Recognition of an EthD family reductase by a nanobody

A surface made of both helix and strand poses a mixed chemical problem. A binder must cover nonpolar side chains of very different sizes, from alanine to phenylalanine, while leaving the polar groups among them with hydrogen-bond partners or access to water. Here that surface belongs to an EthD family reductase from a Chloroflexota bacterium, and the binder is a nanobody (VHH). All structures and binding outcomes described are computed, not measured.

Target sequence: MVKLTVLYDQPADPAAFEKYYLETHIPEHGQQIPNVIKLEANKAVGDNPPFYRSADLYFENMASFQAALAHPIGQAAVADLDNFAKDRYKILITEMQPIKSLATVKA

Starting nanobody: QLQLVESGGGLVQAGGSMRLSCAASGFGFILYMGWHRQAPGKQRELVAKIAYDYTEYDDSVKGRFTISRDNTKNTVYLQMNSLKVEDTAVYYCAATALTYLGPKEYWGQGTQVTVSS

Folding the sequences together gives this model.
């Protein structure tokens, strides 16, 4: 499984960021990207976090991720980042390392 | 570092054909590659772009030029047929890669294409 993470720095105008992000970027771009298994739109908690928000997009494998970003819809979604977070975001692409199941509390 | 190396330029008669190549090395994740051209005294303009199986062409070259990609070698080709004197320009390979700081555009050194009448 491959994950695309977008880490958003503190925006200059958080209210404007939230409006565009939730009302335009996600519905018109993020939700339209092909091959996405799961989309998370996260907000940082705590005092003085190193990032304001993150987004995580999950893909089955590297090939499905590459196809999604090559698709015109994927290209437009990446380009749209500059409409609300220009110079204020970072991108990380990761492959999942399988980890044994952790202990669970059984009822 | 990222490198784009163009080859295949030169002199050709009008109506002839030429194939340009661009090899990309050192790139992590390429979103798309393409060719631009710049005639003397003019602005650099997009000729053709390819992203996976999606292609885009300038109207002036549609039906005459074909962009293709060898994914195993990170190499893009421009097949130019039915060349016109107006196609004379320096042709530049370009690639947009996805970096931690977002998409970044990279350019080759350019190769001269001269079409004689």
């Amino acid at each position: 499984m491959v994950k695309l993470t977008v880490l958003y720095d503190q925006p200059a105008d958080p209210a404007a960021f939230e409006k565009y992000y939730l009302e335009t970027h996600i519905p018109e771009h993020g939700q339209q990207i092909p091959n996405v298994i799961k989309l998370e739109a996260n907000k940082a908690v705590g005092d003085n976090p190193p990032f304001y928000r993150s987004a995580d997009l999950y893909f089955e494998n590297m090939a499905s991720f590459q196809a999604a970003l090559a698709h015109p819809i994927g290209q437009a979604a990446v380009a749209d980042l500059d409409n609300f977070a220009k110079d204020r975001y970072k991108i990380l692409i990761t492959e999942m390392q399988p980890i044994k199941s952790l202990a669970t509390v059984k009822a | 570092q990222l490198q784009l190396v163009e080859s295949g330029g030169g002199l050709v008669q009008a109506g002839g054909s030429m194939r340009l190549s661009c090899a990309a090395s050192g790139f992590g994740f390429i979103l798309y590659m393409g060719w631009h051209r710049q005639a003397p005294g003019k602005q650099r303009e997009l000729v053709a772009k390819i992203a996976y199986d999606y292609t885009e062409y300038d109207d002036s070259v549609k039906g005459r030029f074909t962009i293709s990609r060898d994914n195993t070698k990170n190499t893009v080709y421009l097949q130019m047929n039915s060349l016109k004197v107006e196609d004379t320009a320096v042709y530049y390979c370009a690639a947009t890669a996805l970096t931690y700081l977002g998409p970044k555009e990279y350019w080759g050194q350019g190769t001269q294409v001269t079409v004689s009448s």

Numbering runs sequentially along each chain and follows no antibody scheme. The target residues discussed lie in a largely helical stretch from M62 to V78 and in a strand from K90 to I93; all other numbered residues are the binder's. Each variant is made from the current lead, initially the starting nanobody, and compared with it.

1. The first variant combines Y32F in CDR1 with Y52G in CDR2. Y32 rests against target Q75, and Y52 against target A67 and A70. The binder carrying both changes is predicted to outperform the starting nanobody and becomes the current lead. F32 reaches L69 and A70 as well as Q75, while G52 only grazes A63 and Q66. Elsewhere in CDR1, F29 gains M62, L31 gains F65, and the I30 backbone forms a hydrogen bond to Q66. Shedding a hydroxyl and a bulky side chain may let the loops settle against the helix, although neither change can be credited alone.

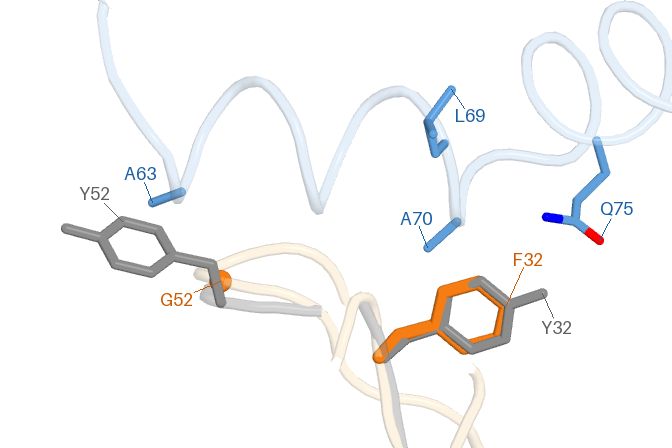
Y32F and Y52G beside target A63, L69, A70 and Q75, with old side chains in gray, new ones in orange and target residues in blue. In every panel, a dashed line is a polar contact in that particular model; the discussion ignores those that don't recur across predictions.

2. F32T puts a small polar side chain in place of the ring that touches target L69, A70 and Q75. The predicted interaction is essentially undisturbed, and the current lead keeps F32. T32 only brushes Q75, but binder F29, A51 and Y54 pick up I93, A70 and P72, respectively. These contacts may compensate for the missing ring.

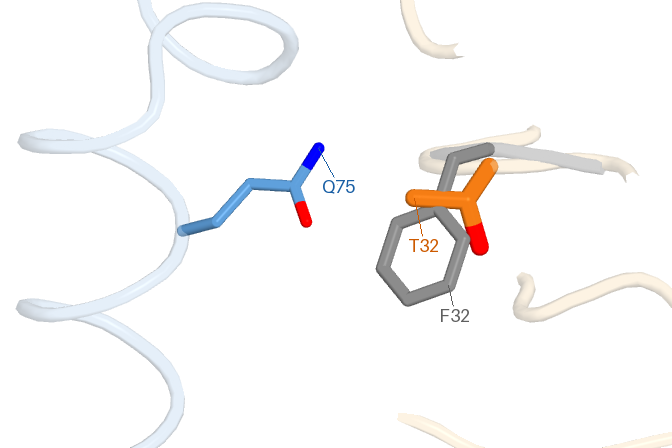
F32T with target Q75.

3. L31N replaces a CDR1 leucine that lies against target F65 and L69. Its computed effect on binding is neutral, and L31 stays. The asparagine keeps L69 and exchanges F65 for Q66. Since it resembles leucine in size and branches at the same carbon, shape may matter more here than nonpolar character.

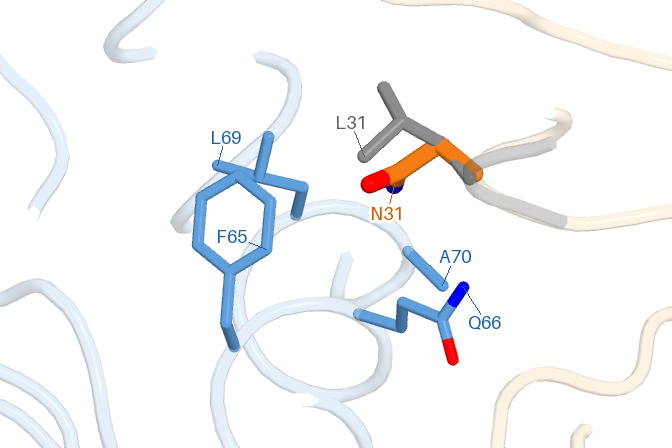
L31N among target F65, Q66, L69 and A70.

4. A51W introduces an indole in CDR2 where a methyl group meets target Q66. The modelled complex is likely looser than that of the current lead, and the change is set aside. The binder shifts, with W51 lying on P72 and Q75 while F29 and I30 lose their hold on Q66. The large ring probably cannot fit without displacing CDR1.

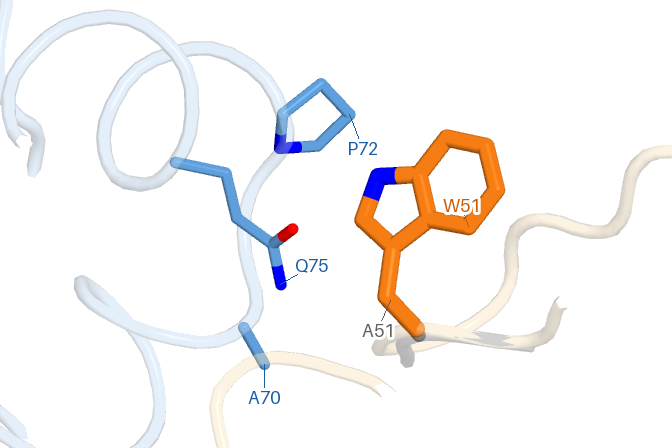
A51W with target A70, P72 and Q75.

5. I30H in CDR1 is paired with P103L in CDR3. I30 bonds to target Q66 through its backbone, and P103 sits against target V78. This binder is predicted to underperform the current lead by a wide margin, so neither change is kept. H30 scarcely reaches Q66, whereas L103 retains V78 and adds Q75. The cost could lie in the lost hydrogen bond, in the loss of proline's rigidity, or in both.

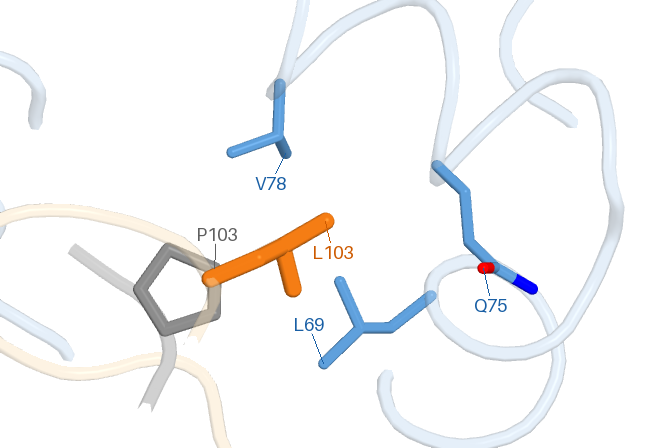
P103L near target L69, Q75 and V78.

6. F29M and Y100V replace aromatic residues in CDR1 and CDR3. F29 contacts target M62, F65 and Q66, while Y100 touches L92 and makes a backbone-to-backbone hydrogen bond with I91. The pair undermines the predicted interaction and is dropped. M29 retains only M62, and V100 keeps the hydrogen bond but leans on K90 instead of L92. Reduced coverage of the helix is a plausible cause, though the two effects cannot be separated.

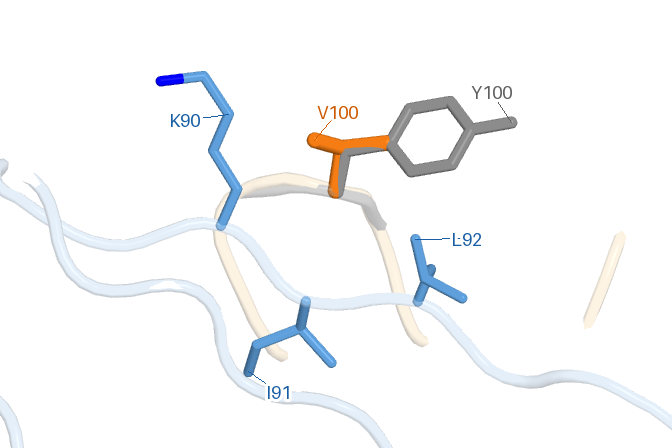
Y100V beside target K90, I91 and L92.

7. F32P places proline where the CDR1 ring meets target L69, A70 and Q75. The computed verdict is unfavorable, and F32 remains. P32 touches Q66 and L69, while binder L31 loses F65 and L98 loses I93. Because threonine is tolerated here, the likelier cause is proline's constrained backbone and missing amide hydrogen, rather than removal of the aromatic ring.

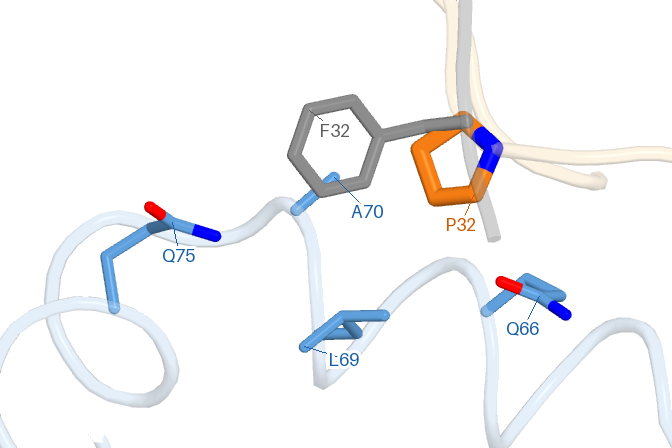
F32P with target Q66, L69, A70 and Q75.

8. Y54F in CDR2 accompanies L98Q in CDR3. Y54 covers target A67, A70 and H71, and L98 lies against target I91 and I93. The complex is predicted to be looser, leaving the current lead in place. F54 keeps the tyrosine's partners, but Q98 loses I91. This points to a polar amide being ill suited to the strand's isoleucines, although L98Q is not tested alone.

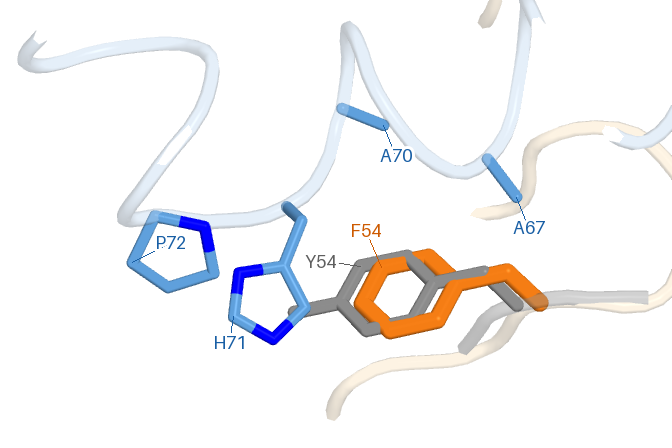
Y54F against target A67, A70, H71 and P72.

9. L31I substitutes an isomer for the leucine that contacts target F65 and L69. The resulting binder is expected to underperform the current lead and is not carried forward. I31 holds L69 but not F65, and binder K49 loses its hydrogen bond to the A70 backbone. Asparagine gives up F65 without penalty, so the difficulty more probably comes from branching next to the backbone.

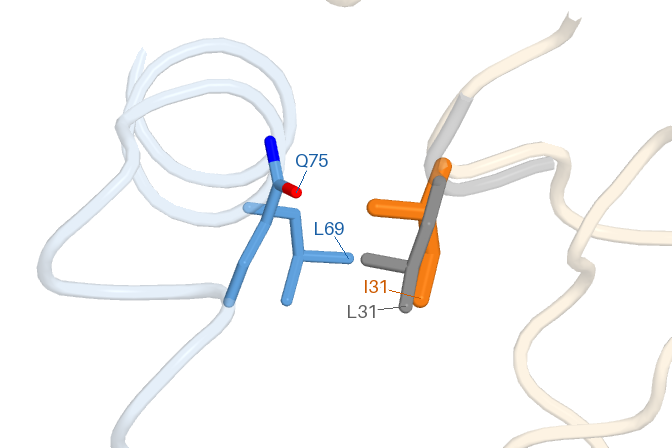
L31I with target L69 and Q75.

10. E105T removes a negative charge from a CDR3 position that has no lasting contact with the target. The predicted interaction is reinforced, and this variant becomes the current lead. T105 makes no lasting contact either, so the contacts do not explain the gain. Longer-range electrostatics or a change in the loop's preferred shape may contribute.

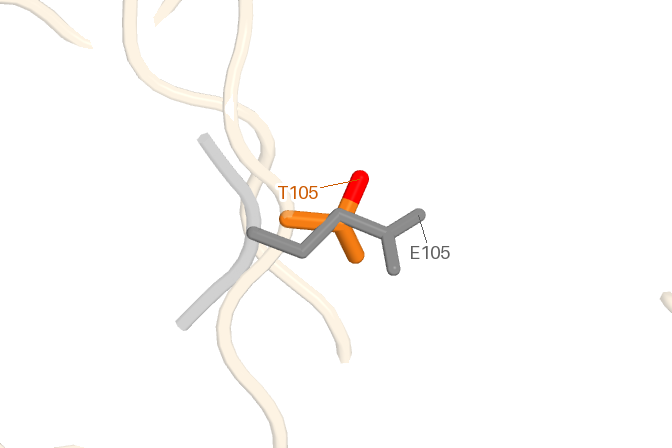
E105T, with no target residue close enough to be drawn.

11. K49E reverses the charge of a CDR2 lysine that lies against target A70 and hydrogen-bonds to its backbone. The effect on binding is computed to be unfavorable, and K49 is retained. E49 finds no steady partner, the binder shifts, and CDR1 gives up contacts with F65, Q66 and A70. Unlike lysine, a carboxylate cannot donate a hydrogen bond to a backbone carbonyl, which probably removes an anchor.

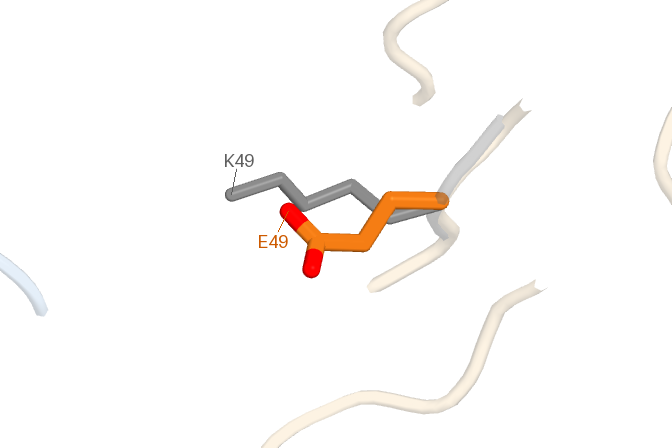
K49E, with no target residue within drawing range.

12. F29I puts a branched aliphatic group in place of the ring that meets target M62, F65 and Q66. The modelled complex is likely much looser, and F29 stays. I29 still touches M62 and F65 and now reaches I93, but in CDR2 K49 loses its bond to A70, A51 leaves Q66 and Y54 leaves A67. The ring may help seat the neighboring loop in a way that nonpolar character alone does not.

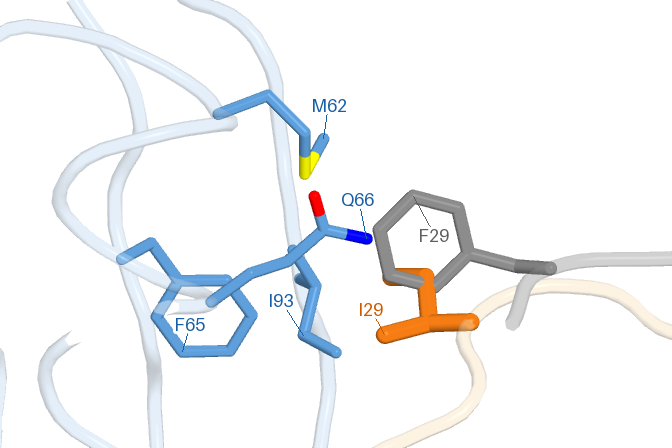
F29I among target M62, F65, Q66 and I93.

13. Y100F removes the hydroxyl from the CDR3 residue whose backbone pairs with target I91. This binder is predicted to match the current lead, which keeps Y100. F100 preserves the backbone hydrogen bond and rests against L92, suggesting that the hydroxyl contributes little.

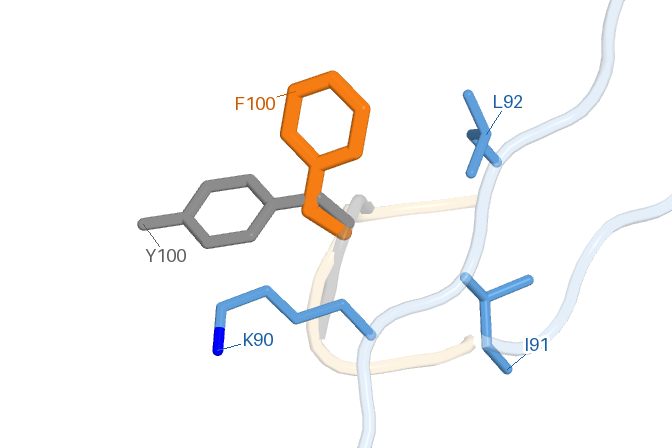
Y100F beside target K90, I91 and L92.

14. T96A trims a CDR3 threonine that has no persistent target contact. The change strengthens the predicted interaction and is adopted into the current lead. A96 also stays off the target, but binder F29 exchanges Q66 for I93, L31 gains Q66 and L101 gains K90. The effect appears indirect, perhaps because a smaller residue near the base of CDR3 lets the loops adjust.

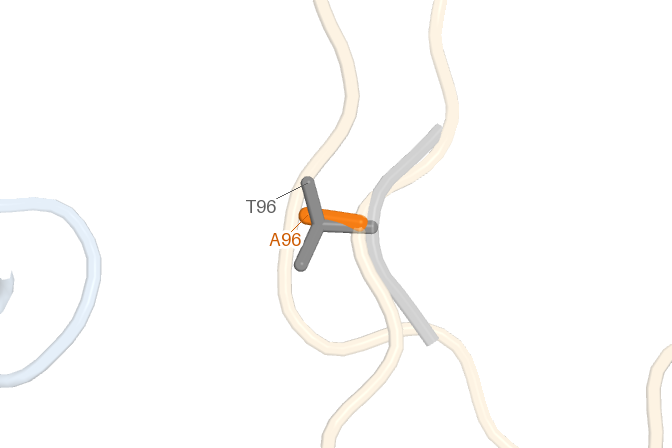
T96A, with no target residue near enough to appear.

15. Y100M replaces the ring with a flexible thioether chain at the position that pairs with the target I91 backbone. The computed verdict is strongly unfavorable, and Y100 is kept. The backbone bond survives, yet the binder loses the contacts of F29 with I93, L31 with Q66 and L101 with K90. Given that phenylalanine is tolerated, an aromatic ring here may support the surrounding interface.

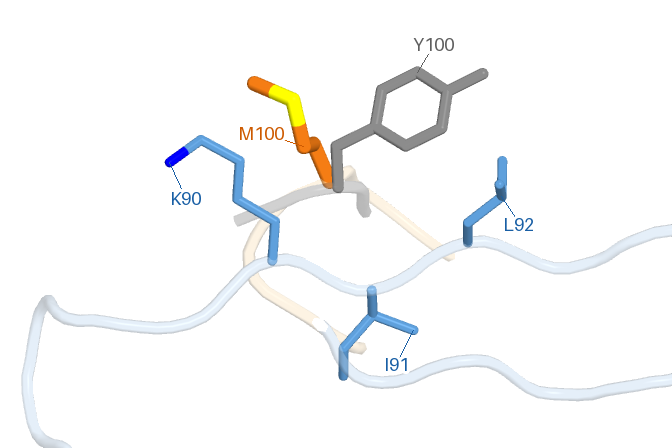
Y100M with target K90, I91 and L92.

16. Y54A in CDR2 is combined with L101I in CDR3. Y54 spans target A67, A70 and H71, and L101 lies along target K90. The complex is predicted to be far looser, and both changes are discarded. I101 still meets K90, whereas A54 has no steady contact and binder L31 trades F65 and Q66 for Q75. Removal of the ring is the likelier cause, though L101I may contribute.

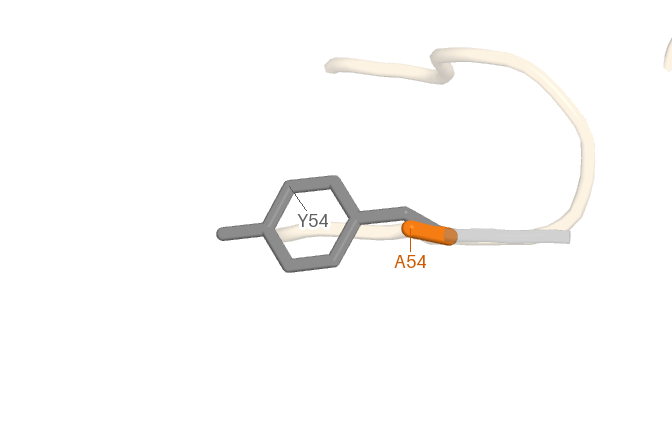
Y54A, with no target residue close enough to be drawn.

17. L31F enlarges the CDR1 side chain that now sits among target F65, Q66 and L69. The binder carrying it is expected to fall far short of the current lead, so L31 remains. F31 lies on L69 and Q75, and the hydrogen bonds from binder I30 to Q66 and from K49 to A70 disappear. The ring is probably too large for a space that accepts leucine or asparagine.

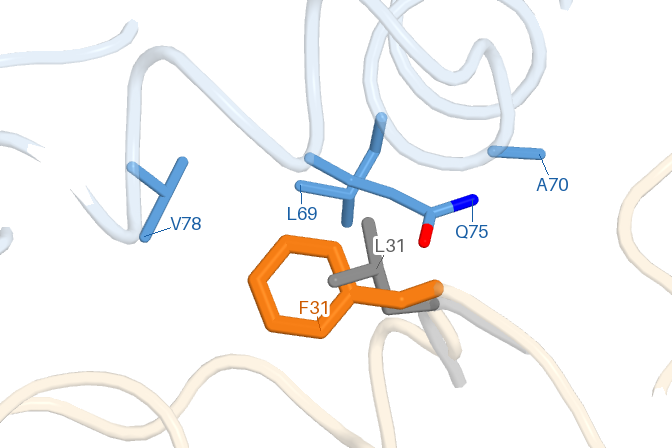
L31F near target L69, A70, Q75 and V78.

18. Y54I puts an aliphatic side chain in place of the ring over target A67, A70 and H71. Its predicted effect is strongly unfavorable, and the current lead stands. I54 touches only P72, while binder L31 loses F65 and Q66 and F32 loses A70. A broad, flat ring seems able to cover the small alanines and the histidine in a way that a compact, branched group cannot.

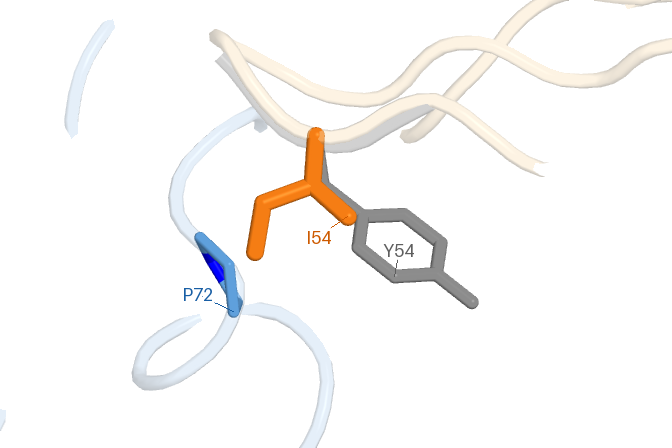
Y54I with target P72.

19. I30L in CDR1 comes with Y54H in CDR2. The I30 backbone bonds to target Q66, and Y54 covers target A67, A70 and H71. The modelled complex is likely looser, and neither change is adopted. L30 has no steady contact, and H54 rests on H71 and P72, away from the alanines. The smaller, more polar ring or the lost bond to Q66 could each be responsible.

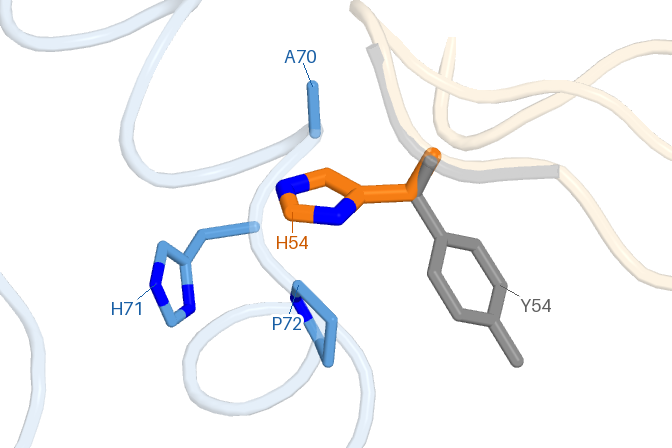
Y54H beside target A70, H71 and P72.

The best design overall is variant 14, which carries Y32F, Y52G, T96A and E105T. It is predicted to bind far better than the starting nanobody, and its interface is modelled with confidence.

Final nanobody: QLQLVESGGGLVQAGGSMRLSCAASGFGFILFMGWHRQAPGKQRELVAKIAGDYTEYDDSVKGRFTISRDNTKNTVYLQMNSLKVEDTAVYYCAAAALTYLGPKTYWGQGTQVTVSS

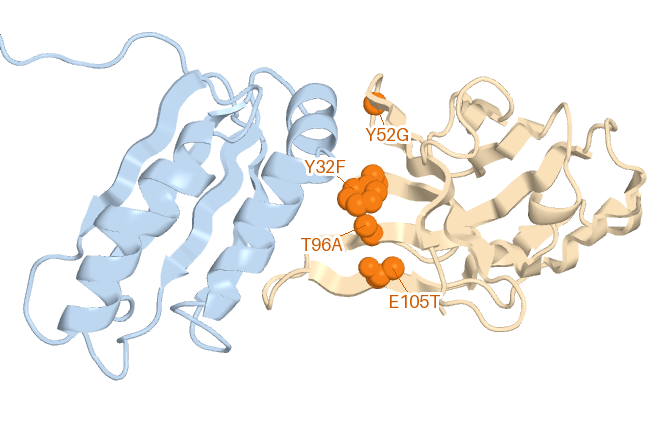
The whole final complex, with the target in pale blue, the binder in pale orange and the side chains that differ from the start as orange spheres.

On the target's helical stretch, the predictions favor side chains matched by shape. These are phenylalanine at binder position 29 against M62, F65 and the nearby strand residue I93, a leucine-shaped residue at 31 against F65, Q66 and L69, and a tyrosine-like ring at 54 over A67, A70 and H71. Hydrogen bonds from binder K49 to the A70 backbone and from the I30 backbone to Q66 complete this face. Phenylalanine at 32 and glycine at 52 are favored as a pair, though threonine serves about equally at 32.

Along the target's strand, the predictions favor an aromatic residue at binder position 100, with its backbone paired to I91, and probably a nonpolar one at 98 against I91 and I93. Binder L101 and P103 add contacts with K90 and V78. Away from direct contact, alanine is preferred to threonine at 96, and threonine to glutamate at 105. The substitutions to avoid, as computed, are large rings at 31 or 51, isoleucine at 29, 31 or 54, proline at 32, glutamate at 49 and methionine at 100.